# Review of minibinder designs against a Bacteroidota response regulator receiver domain

Target, a response regulator receiver domain-containing protein from Bacteroidota: MKKQIVVVEDNYSIRELIEYILEDYQIEVISFGTAGDFRNAMAGVNPDLYLLDIMLPDGNGVDLCQELKAEPASRETPIIMMSAHFDEGQVECGAEDFIAKPFDIDNLISRIEHQIA

Starting binder, 85 residues: SMTLDEMFEETLRLIKADTKKALKKALRVLLNAIWTVEEKVAMGPGAMSKKERKEAEETLRELFRLFMEKKAKERAAEEAEAANQ

A model of the two together, with the target as the first chain:
């Protein structure tokens, strides 16, 4: 049974590279480049994990995290926040994990697998 | 710990080696390079000048294009082999 992850990240190259690397781990990726695109689609997706960048072109990923934790359908779904700055990773939003960029991609994969096991 | 220039050079070396193992490692090094540039840009001009940013972004775009070309060839070969089954 294939696991599914939603990624919200504005950099196209990063989204493509994450999709390629997670393919080796049998993880399907659905990705969005903006908070708005994700919000328009969020009722139609039910992933095993959300991977959210804090800094988005049209908003703050912490707000997305809070919205997901407020909804019963997504409240129990793990969220990992990606931070561009080390001090941004301490914001309380209910996320299960925070990781500061830049990071070893294998570390991110290990954190994802831990959450969806 | 690799500098950004070392990441660029290693990514290119791995892409040119063009083996499945090398391409898997190239993906990882390239992704870390992109994130490193994003972090430095977010820290402001003191961490990366406007000229350095432009040069790094141009290098990343070229490396990404080269990587994707190799992956497209790899996928085409895999699809051709699967069609023979």
């Amino acid at each position: 049974m294939k696991k599914q992850i939603v990624v919200v990240e504005d950099n196209y190259s990063i989204r493509e590279l994450i999709e390629y690397i997670l393919e080796d781990y049998q993880i399907e990726v659905i990705s969005f480049g903006t908070a708005g695109d994700f919000r328009n689609a969020m009722a139609g997706v039910n992933p095993d994990l959300y991977l959210l960048d804090i800094m988005l072109p049209d908003g703050n990923g912490v707000d997305l995290c809070q919205e997901l934790k407020a909804e019963p359908a997504s409240r129990e779904t793990p969220i990992i926040m990606m931070s561009a700055h080390f001090d941004e990773g301490q914001v309380e939003c209910g996320a299960e994990d925070f990781i500061a960029k830049p990071f070893d991609i294998d570390n991110l994969i290990s954190r994802i697998e831990h959450q969806i096991a | 710990s690799m500098t950004l220039d070392e990441m660029f050079e290693e990514t290119l070396r791995l892409i040119k080696a063009d083996t499945k193992k090398a391409l898997k490692k190239a993906l990882r090094v390239l992704l870390n390079a992109i994130w490193t540039v994003e972090e430095k840009v977010a820290m402001g001009p003191g961490a990366m000048s406007k000229k350095e940013r432009k040069e790094a972004e141009e290098t990343l775009r070229e490396l990404f294009r080269l990587f994707m070309e190799k992956k497209a060839k790899e996928r085409a070969a895999e699809e051709a082999e699967a069609a023979n089954q």

The site centers on a target helix that presents Ile14, Leu17, Tyr20 and Ile21, beside a loop carrying Lys101, Pro102 and Phe103 and the nearby Ile105. The target's acidic Glu16, Glu23, Asp24 and Asp106 border this largely nonpolar surface, which the binder covers with its second and third helices.

All structures and outcomes here are computed: a prediction, not an experiment, decides how each design fares. Each replacement is made in the binder, on the best design so far, and is judged against that design.

1. Arg28→Trp changes a second-helix residue that lies against target Ile21 and Ile105 and forms a salt bridge with Asp106. The replacement is predicted to destabilize the complex greatly. Tryptophan touches target Phe103, Asp104 and Ile105 and hydrogen-bonds to the Phe103 backbone, but the Asp106 bridge is gone, as is the one from binder Glu38 to target Lys101. The bulky, neutral ring probably both sacrifices a charge pair and shifts how the helix sits. Arg28 stays.

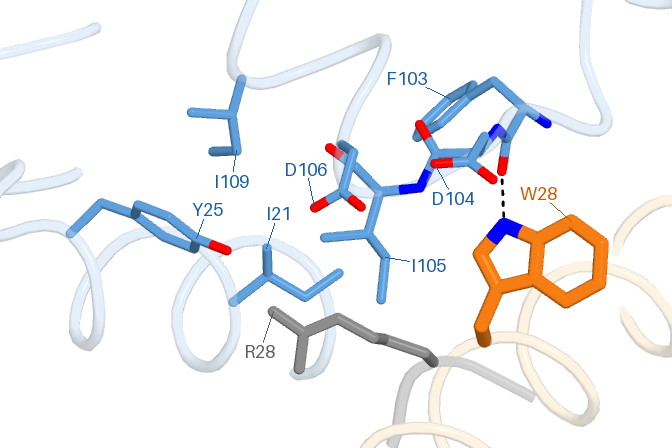
Arg28→Trp near target Ile21, Phe103, Ile105 and Asp106, with the old side chain gray, the new one orange and target residues blue. In every panel, a dashed line is a polar contact in that particular model; only those that persist from model to model count as bonds in the text.

2. Glu39→Gln removes the charge from a second-helix residue resting on target Pro102. Predicted stability is about the same, and the starting design stands. Glutamine keeps the proline contact, which suggests that this contact does not depend on charge.

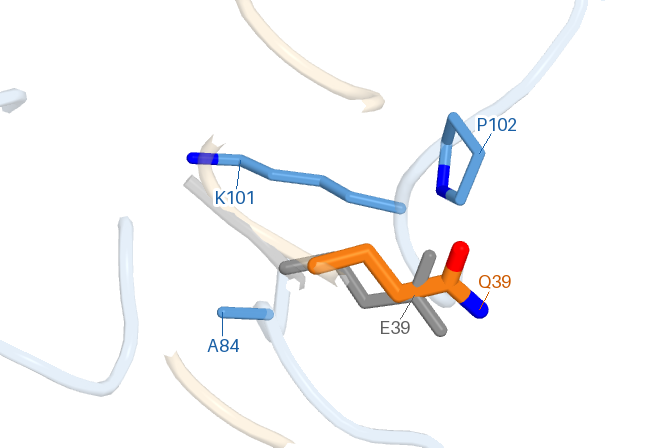
Glu39→Gln beside target Ala84, Lys101 and Pro102.

3. Phe64→Ile replaces a third-helix ring that spans target Tyr12, Ser13, Glu16 and Leu17. This is predicted to destabilize the complex, so Phe64 is retained. Isoleucine reaches only Ser13, although binder Met68 now meets target Glu16. The shorter, branched side chain likely covers too little of the target helix.

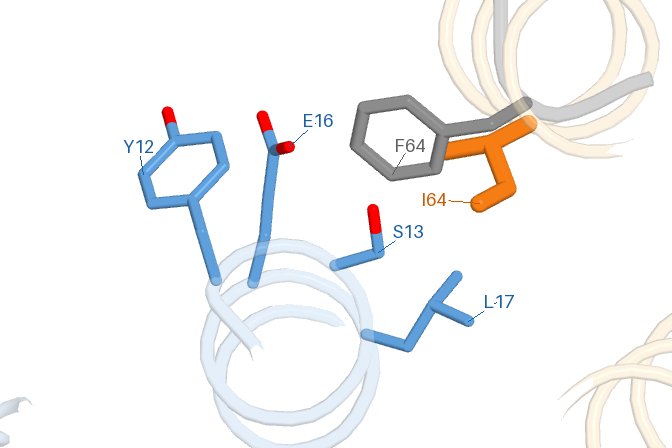
Phe64→Ile with target Tyr12, Ser13, Glu16 and Leu17.

4. Trp35→Met alters the second helix where it meets target Ile14, Lys101, Pro102, Phe103 and Ile105. A large stabilization of the complex is predicted, and Met35 is carried forward. Methionine keeps all these partners except Ile105 and adds none, so the contacts alone do not explain the gain. A slim, flexible side chain may settle against the loop more easily than a rigid indole.

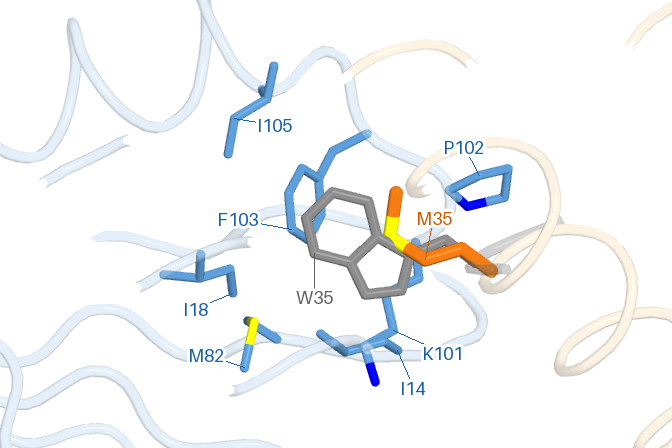
Trp35→Met among target Ile14, Lys101, Pro102, Phe103 and Ile105.

5. Leu27→Ala shortens a second-helix residue that at this stage touches target Leu17 and Ile21. The replacement is predicted to stabilize the complex, and Ala27 joins Met35 in the best design so far. Alanine sits against target Tyr20 and Ile21. Binder Leu23 and Lys24 now reach Tyr20 too, the lysine also hydrogen-bonding to its backbone, while binder Phe64 leaves target Leu17 and binder Met68 leaves Tyr20. Less bulk plausibly lets this end of the helix approach the target more closely.

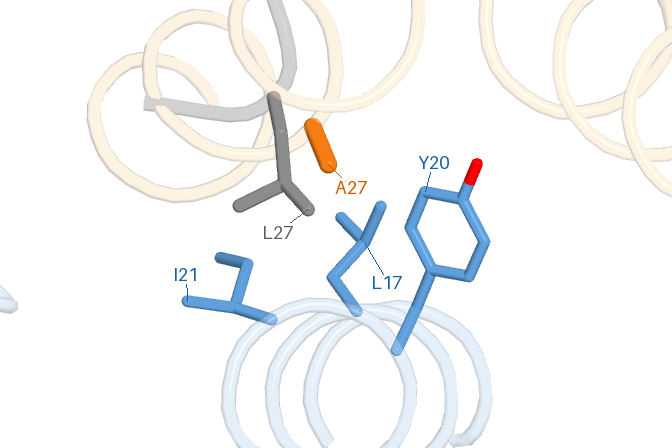
Leu27→Ala facing target Leu17, Tyr20 and Ile21.

6. Lys25→Glu reverses the charge of a second-helix residue with no lasting target contact. The prediction hardly moves, and Lys25 remains. Glutamate finds no partner either, so the position probably lies too far from the acidic border for its charge to matter.

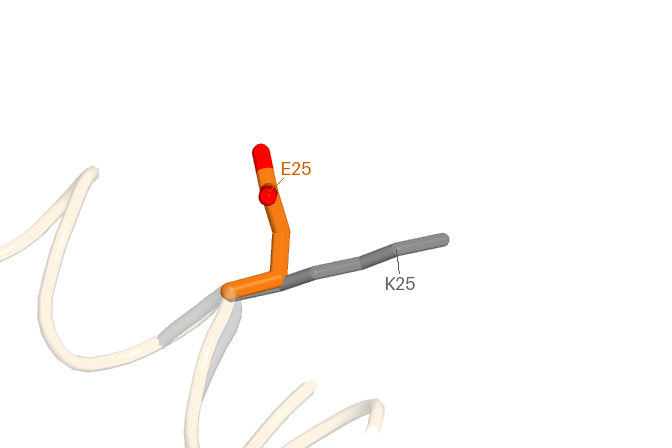
Lys25→Glu, with no target residue near enough to be drawn.

7. Glu39→Leu puts a nonpolar side chain where glutamate leans on target Pro102. The complex is predicted to be about as stable as before, and leucine is not adopted. It touches the same proline and nothing new. As with glutamine, this contact seems indifferent to polarity.

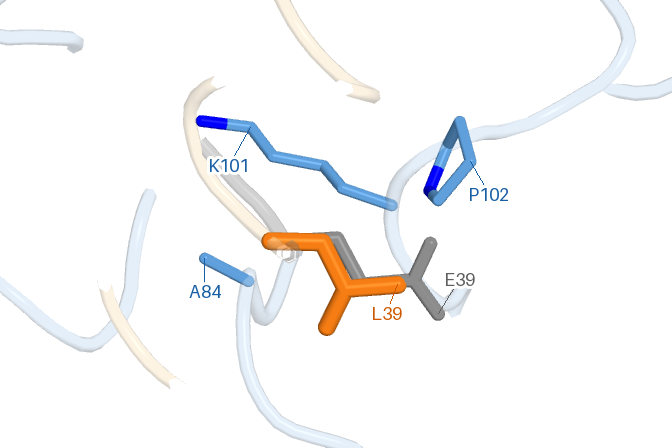
Glu39→Leu beside target Ala84, Lys101 and Pro102.

8. Lys24→Asn changes a second-helix residue that forms salt bridges with target Glu23 and Asp24, lies along Tyr20 and hydrogen-bonds to its backbone. No clear change in stability is predicted, so Lys24 stays. Asparagine makes only a hydrogen bond to target Asp24. The lysine's bridges may be worth little, as is common where water competes for charged groups.

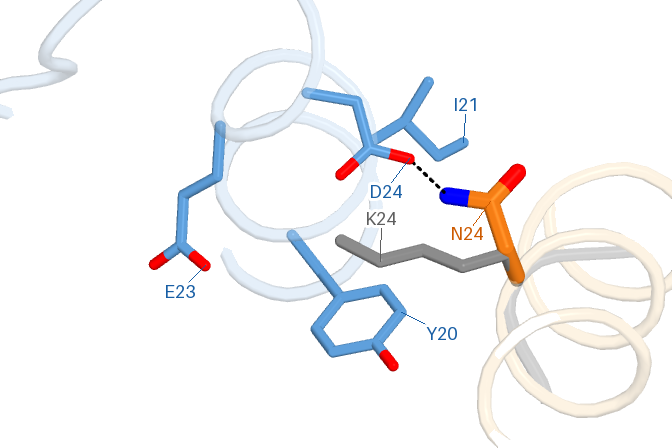
Lys24→Asn with target Tyr20, Ile21, Glu23 and Asp24.

9. Ile34→Val trims a carbon from a second-helix residue in contact with target Ile14. The predicted effect is neutral, and Ile34 is kept. Valine touches target Ser13 and Ile14, and binder Met35 also reaches Ile14 in this design, perhaps making up for the lost bulk.

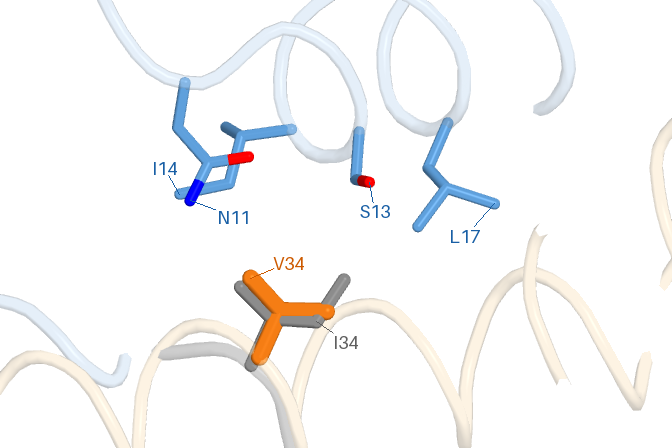
Ile34→Val near target Asn11, Ser13, Ile14 and Leu17.

10. Lys24→Glu reverses the charge that pairs with target Glu23 and Asp24, next to Tyr20. The replacement is predicted neither to stabilize nor to destabilize the complex appreciably, and it is set aside. Glutamate still lies on Tyr20 but brings its negative charge close to Asp24. Tolerance of this pairing supports the inference that charge at binder position 24 contributes little.

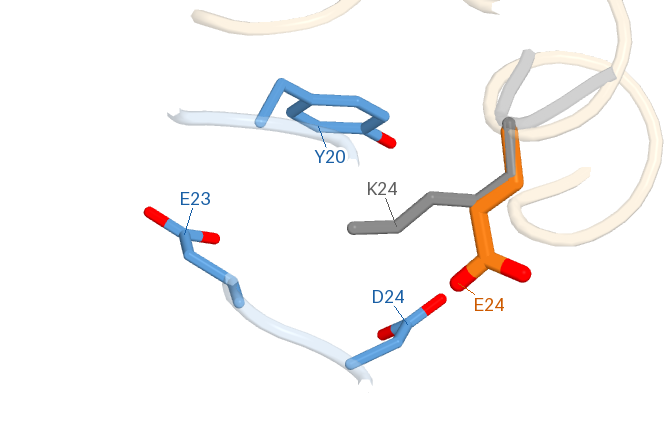
Lys24→Glu with target Tyr20, Glu23 and Asp24.

11. Arg75→Lys keeps the positive charge of a third-helix residue that touches target Tyr20 and forms a salt bridge with Glu23. Predicted stability holds level, leaving Arg75 in place. Lysine maintains neither contact, so both appear dispensable.

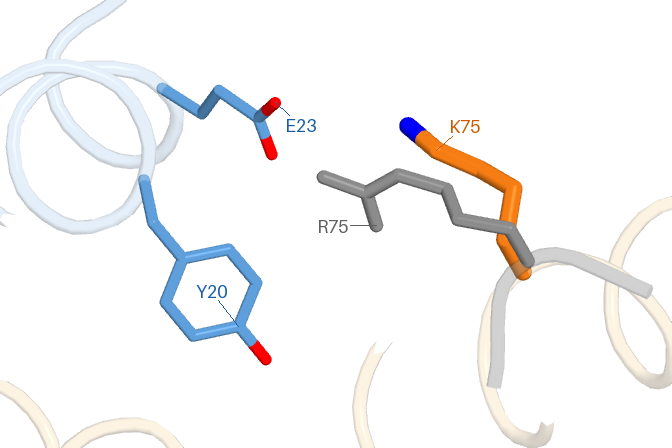
Arg75→Lys beside target Tyr20 and Glu23.

12. Glu74→Phe replaces a third-helix residue that hydrogen-bonds to target Tyr20. In the prediction this design roughly ties with the best so far, which keeps Glu74. The ring finds no steady partner, and binder Lys24 loses its bonds to target Glu23 and the Tyr20 backbone. These polar links at the rim again seem to carry little weight.

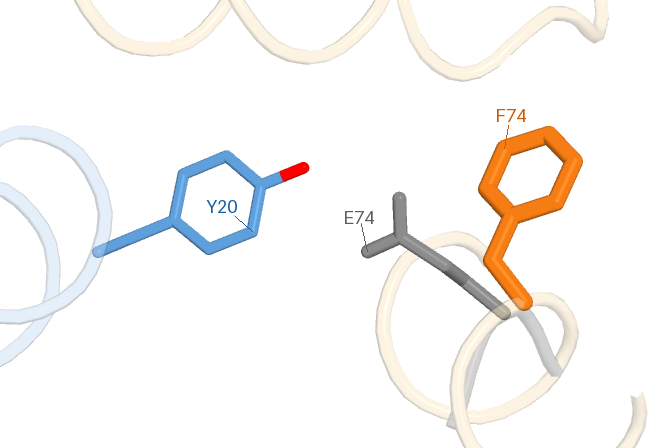
Glu74→Phe beside target Tyr20.

13. Met35→Lys introduces a charge where methionine rests against target Lys101, Pro102 and Phe103. Destabilization of the complex is predicted, and Met35 stays. Lysine touches Pro102 and Phe103 and hydrogen-bonds to the Phe103 backbone, but binder Glu38 loses its salt bridge to target Lys101, and binder Leu31 loses target Ile18. Since lysine is also slim and flexible, the likely fault is a positive charge in a mostly nonpolar spot near the target's own lysine.

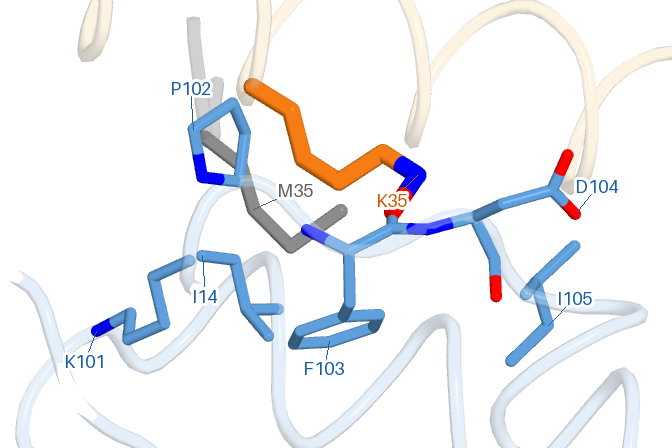
Met35→Lys among target Ile14, Lys101, Pro102 and Phe103.

14. Phe64→Met replaces the ring that now covers target Tyr12, Ser13 and Glu16. The complex's predicted stability is essentially unchanged, and Phe64 remains. Methionine spans target Ser13, Glu16 and Leu17. Set beside the earlier isoleucine design, this suggests that reach matters more here than aromaticity.

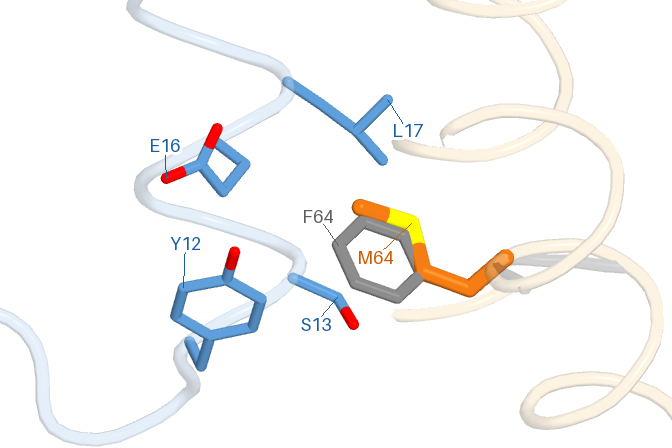
Phe64→Met with target Tyr12, Ser13, Glu16 and Leu17.

15. Met43→Arg adds a charge at a second-helix position that makes no steady contact with the target. Little difference is predicted, and the replacement is dropped. Arginine also stays clear of the target. Binder Glu38 loses its hydrogen bond to target Asn11, apparently at little cost.

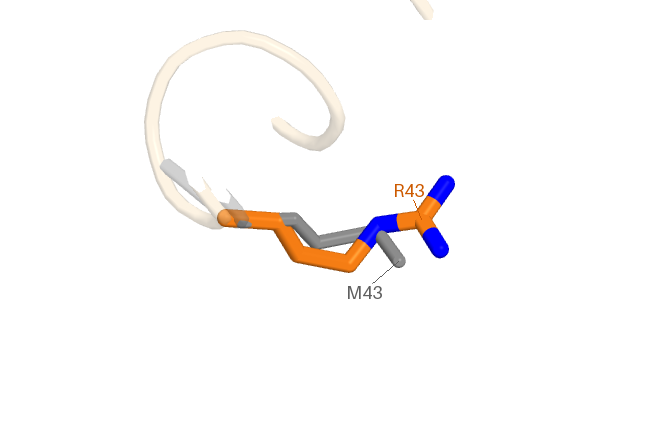
Met43→Arg, with no target residue within drawing distance.

16. Ile34→Ala cuts the side chain touching target Ile14 down to a methyl group. The outcome is predicted to be neutral, so Ile34 is retained. Alanine still meets Ile14 and, as in the valine design, binder Met35 reaches it too. That shared coverage may be why size matters so little here.

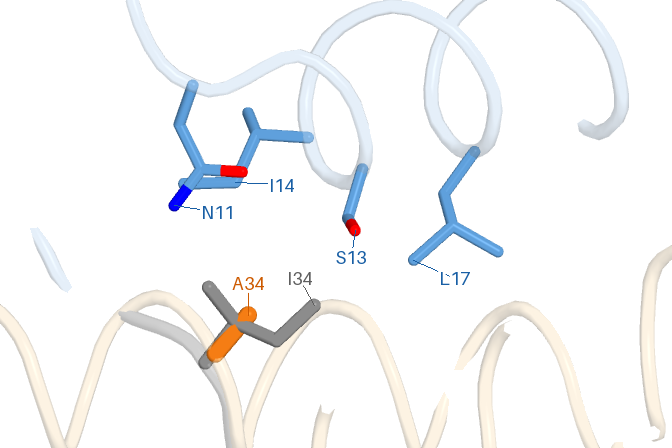
Ile34→Ala near target Asn11, Ser13, Ile14 and Leu17.

17. Arg75→Phe exchanges the arginine that contacts target Tyr20 and Glu23 for an aromatic ring. Stability is predicted to stay much the same, and arginine is kept. Phenylalanine makes no lasting contact, even with Tyr20. Together with the lysine design, this points to a peripheral position.

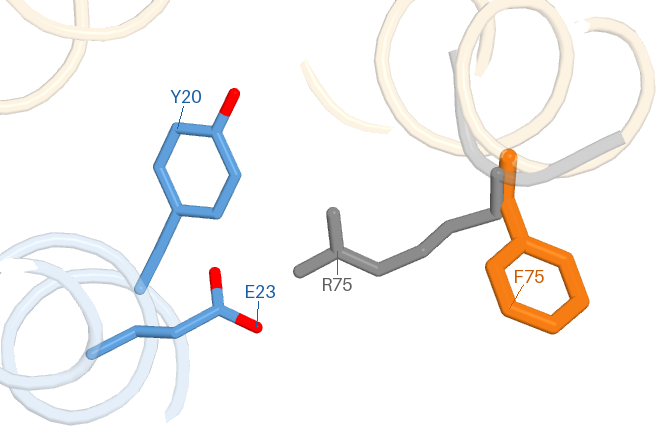
Arg75→Phe beside target Tyr20 and Glu23.

18. Met68→His places a polar ring where a third-helix methionine touches target Glu16. The prediction shows no real gain or loss, and Met68 stays. Histidine keeps the contact and adds a hydrogen bond to Glu16, while binder Phe64 trades target Tyr12 and Glu16 for Leu17, and binder Met35 meets target Ile14. These shifts may simply offset one another.

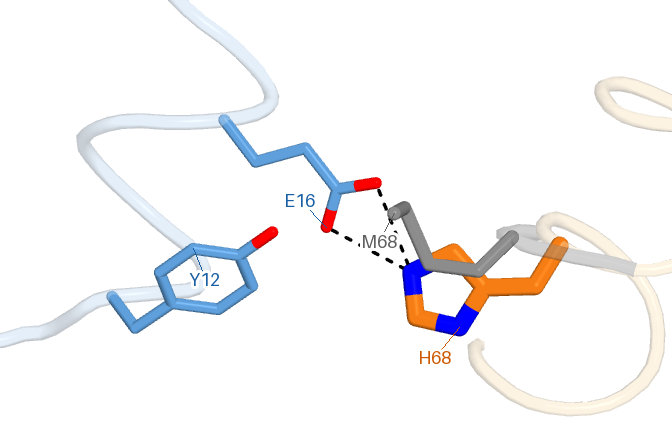
Met68→His with target Tyr12 and Glu16.

The best design overall carries Trp35→Met and Leu27→Ala. Its interface is modelled with confidence, and it is predicted to form a far more stable complex than the starting binder.

Final binder: SMTLDEMFEETLRLIKADTKKALKKAARVLLNAIMTVEEKVAMGPGAMSKKERKEAEETLRELFRLFMEKKAKERAAEEAEAANQ

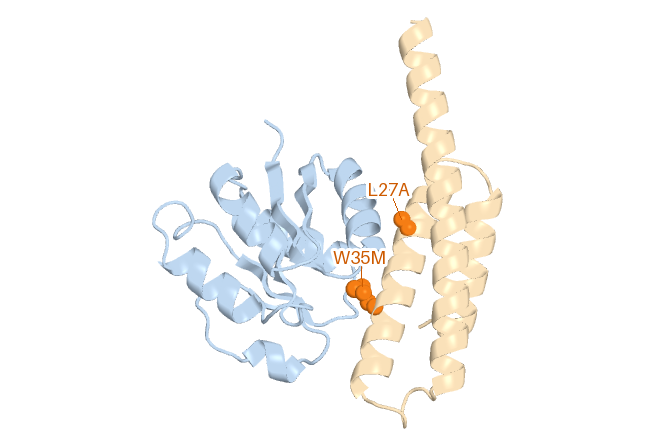
The whole final complex, with the target pale blue, the binder pale orange and the changed side chains, Ala27 and Met35, as orange spheres.

Against this target, the predictions favor a close nonpolar fit without excess bulk along the binder's second helix. Position 35 does best with flexible, uncharged methionine against the target's Lys101 to Phe103 loop, and position 27 with a small alanine facing target Tyr20 and Ile21. Position 28 favors arginine over tryptophan, probably because it both covers target Ile21 and Ile105 and pairs with Asp106. On the third helix, position 64 favors a long nonpolar side chain, either phenylalanine or methionine.

Binder Leu30, Leu31 and Phe67 cover target Leu17 and its neighbors but are untested. So is binder Glu38, whose salt bridge to target Lys101 disappears in two designs predicted to be less stable, although neither isolates its role. Binder positions 24, 25, 34, 39, 43, 68, 74 and 75 tolerate the single replacements tried, with no clear predicted gain. The predictions argue against tryptophan at 28 or 35, lysine at 35, leucine at 27 and the shorter, branched isoleucine at 64.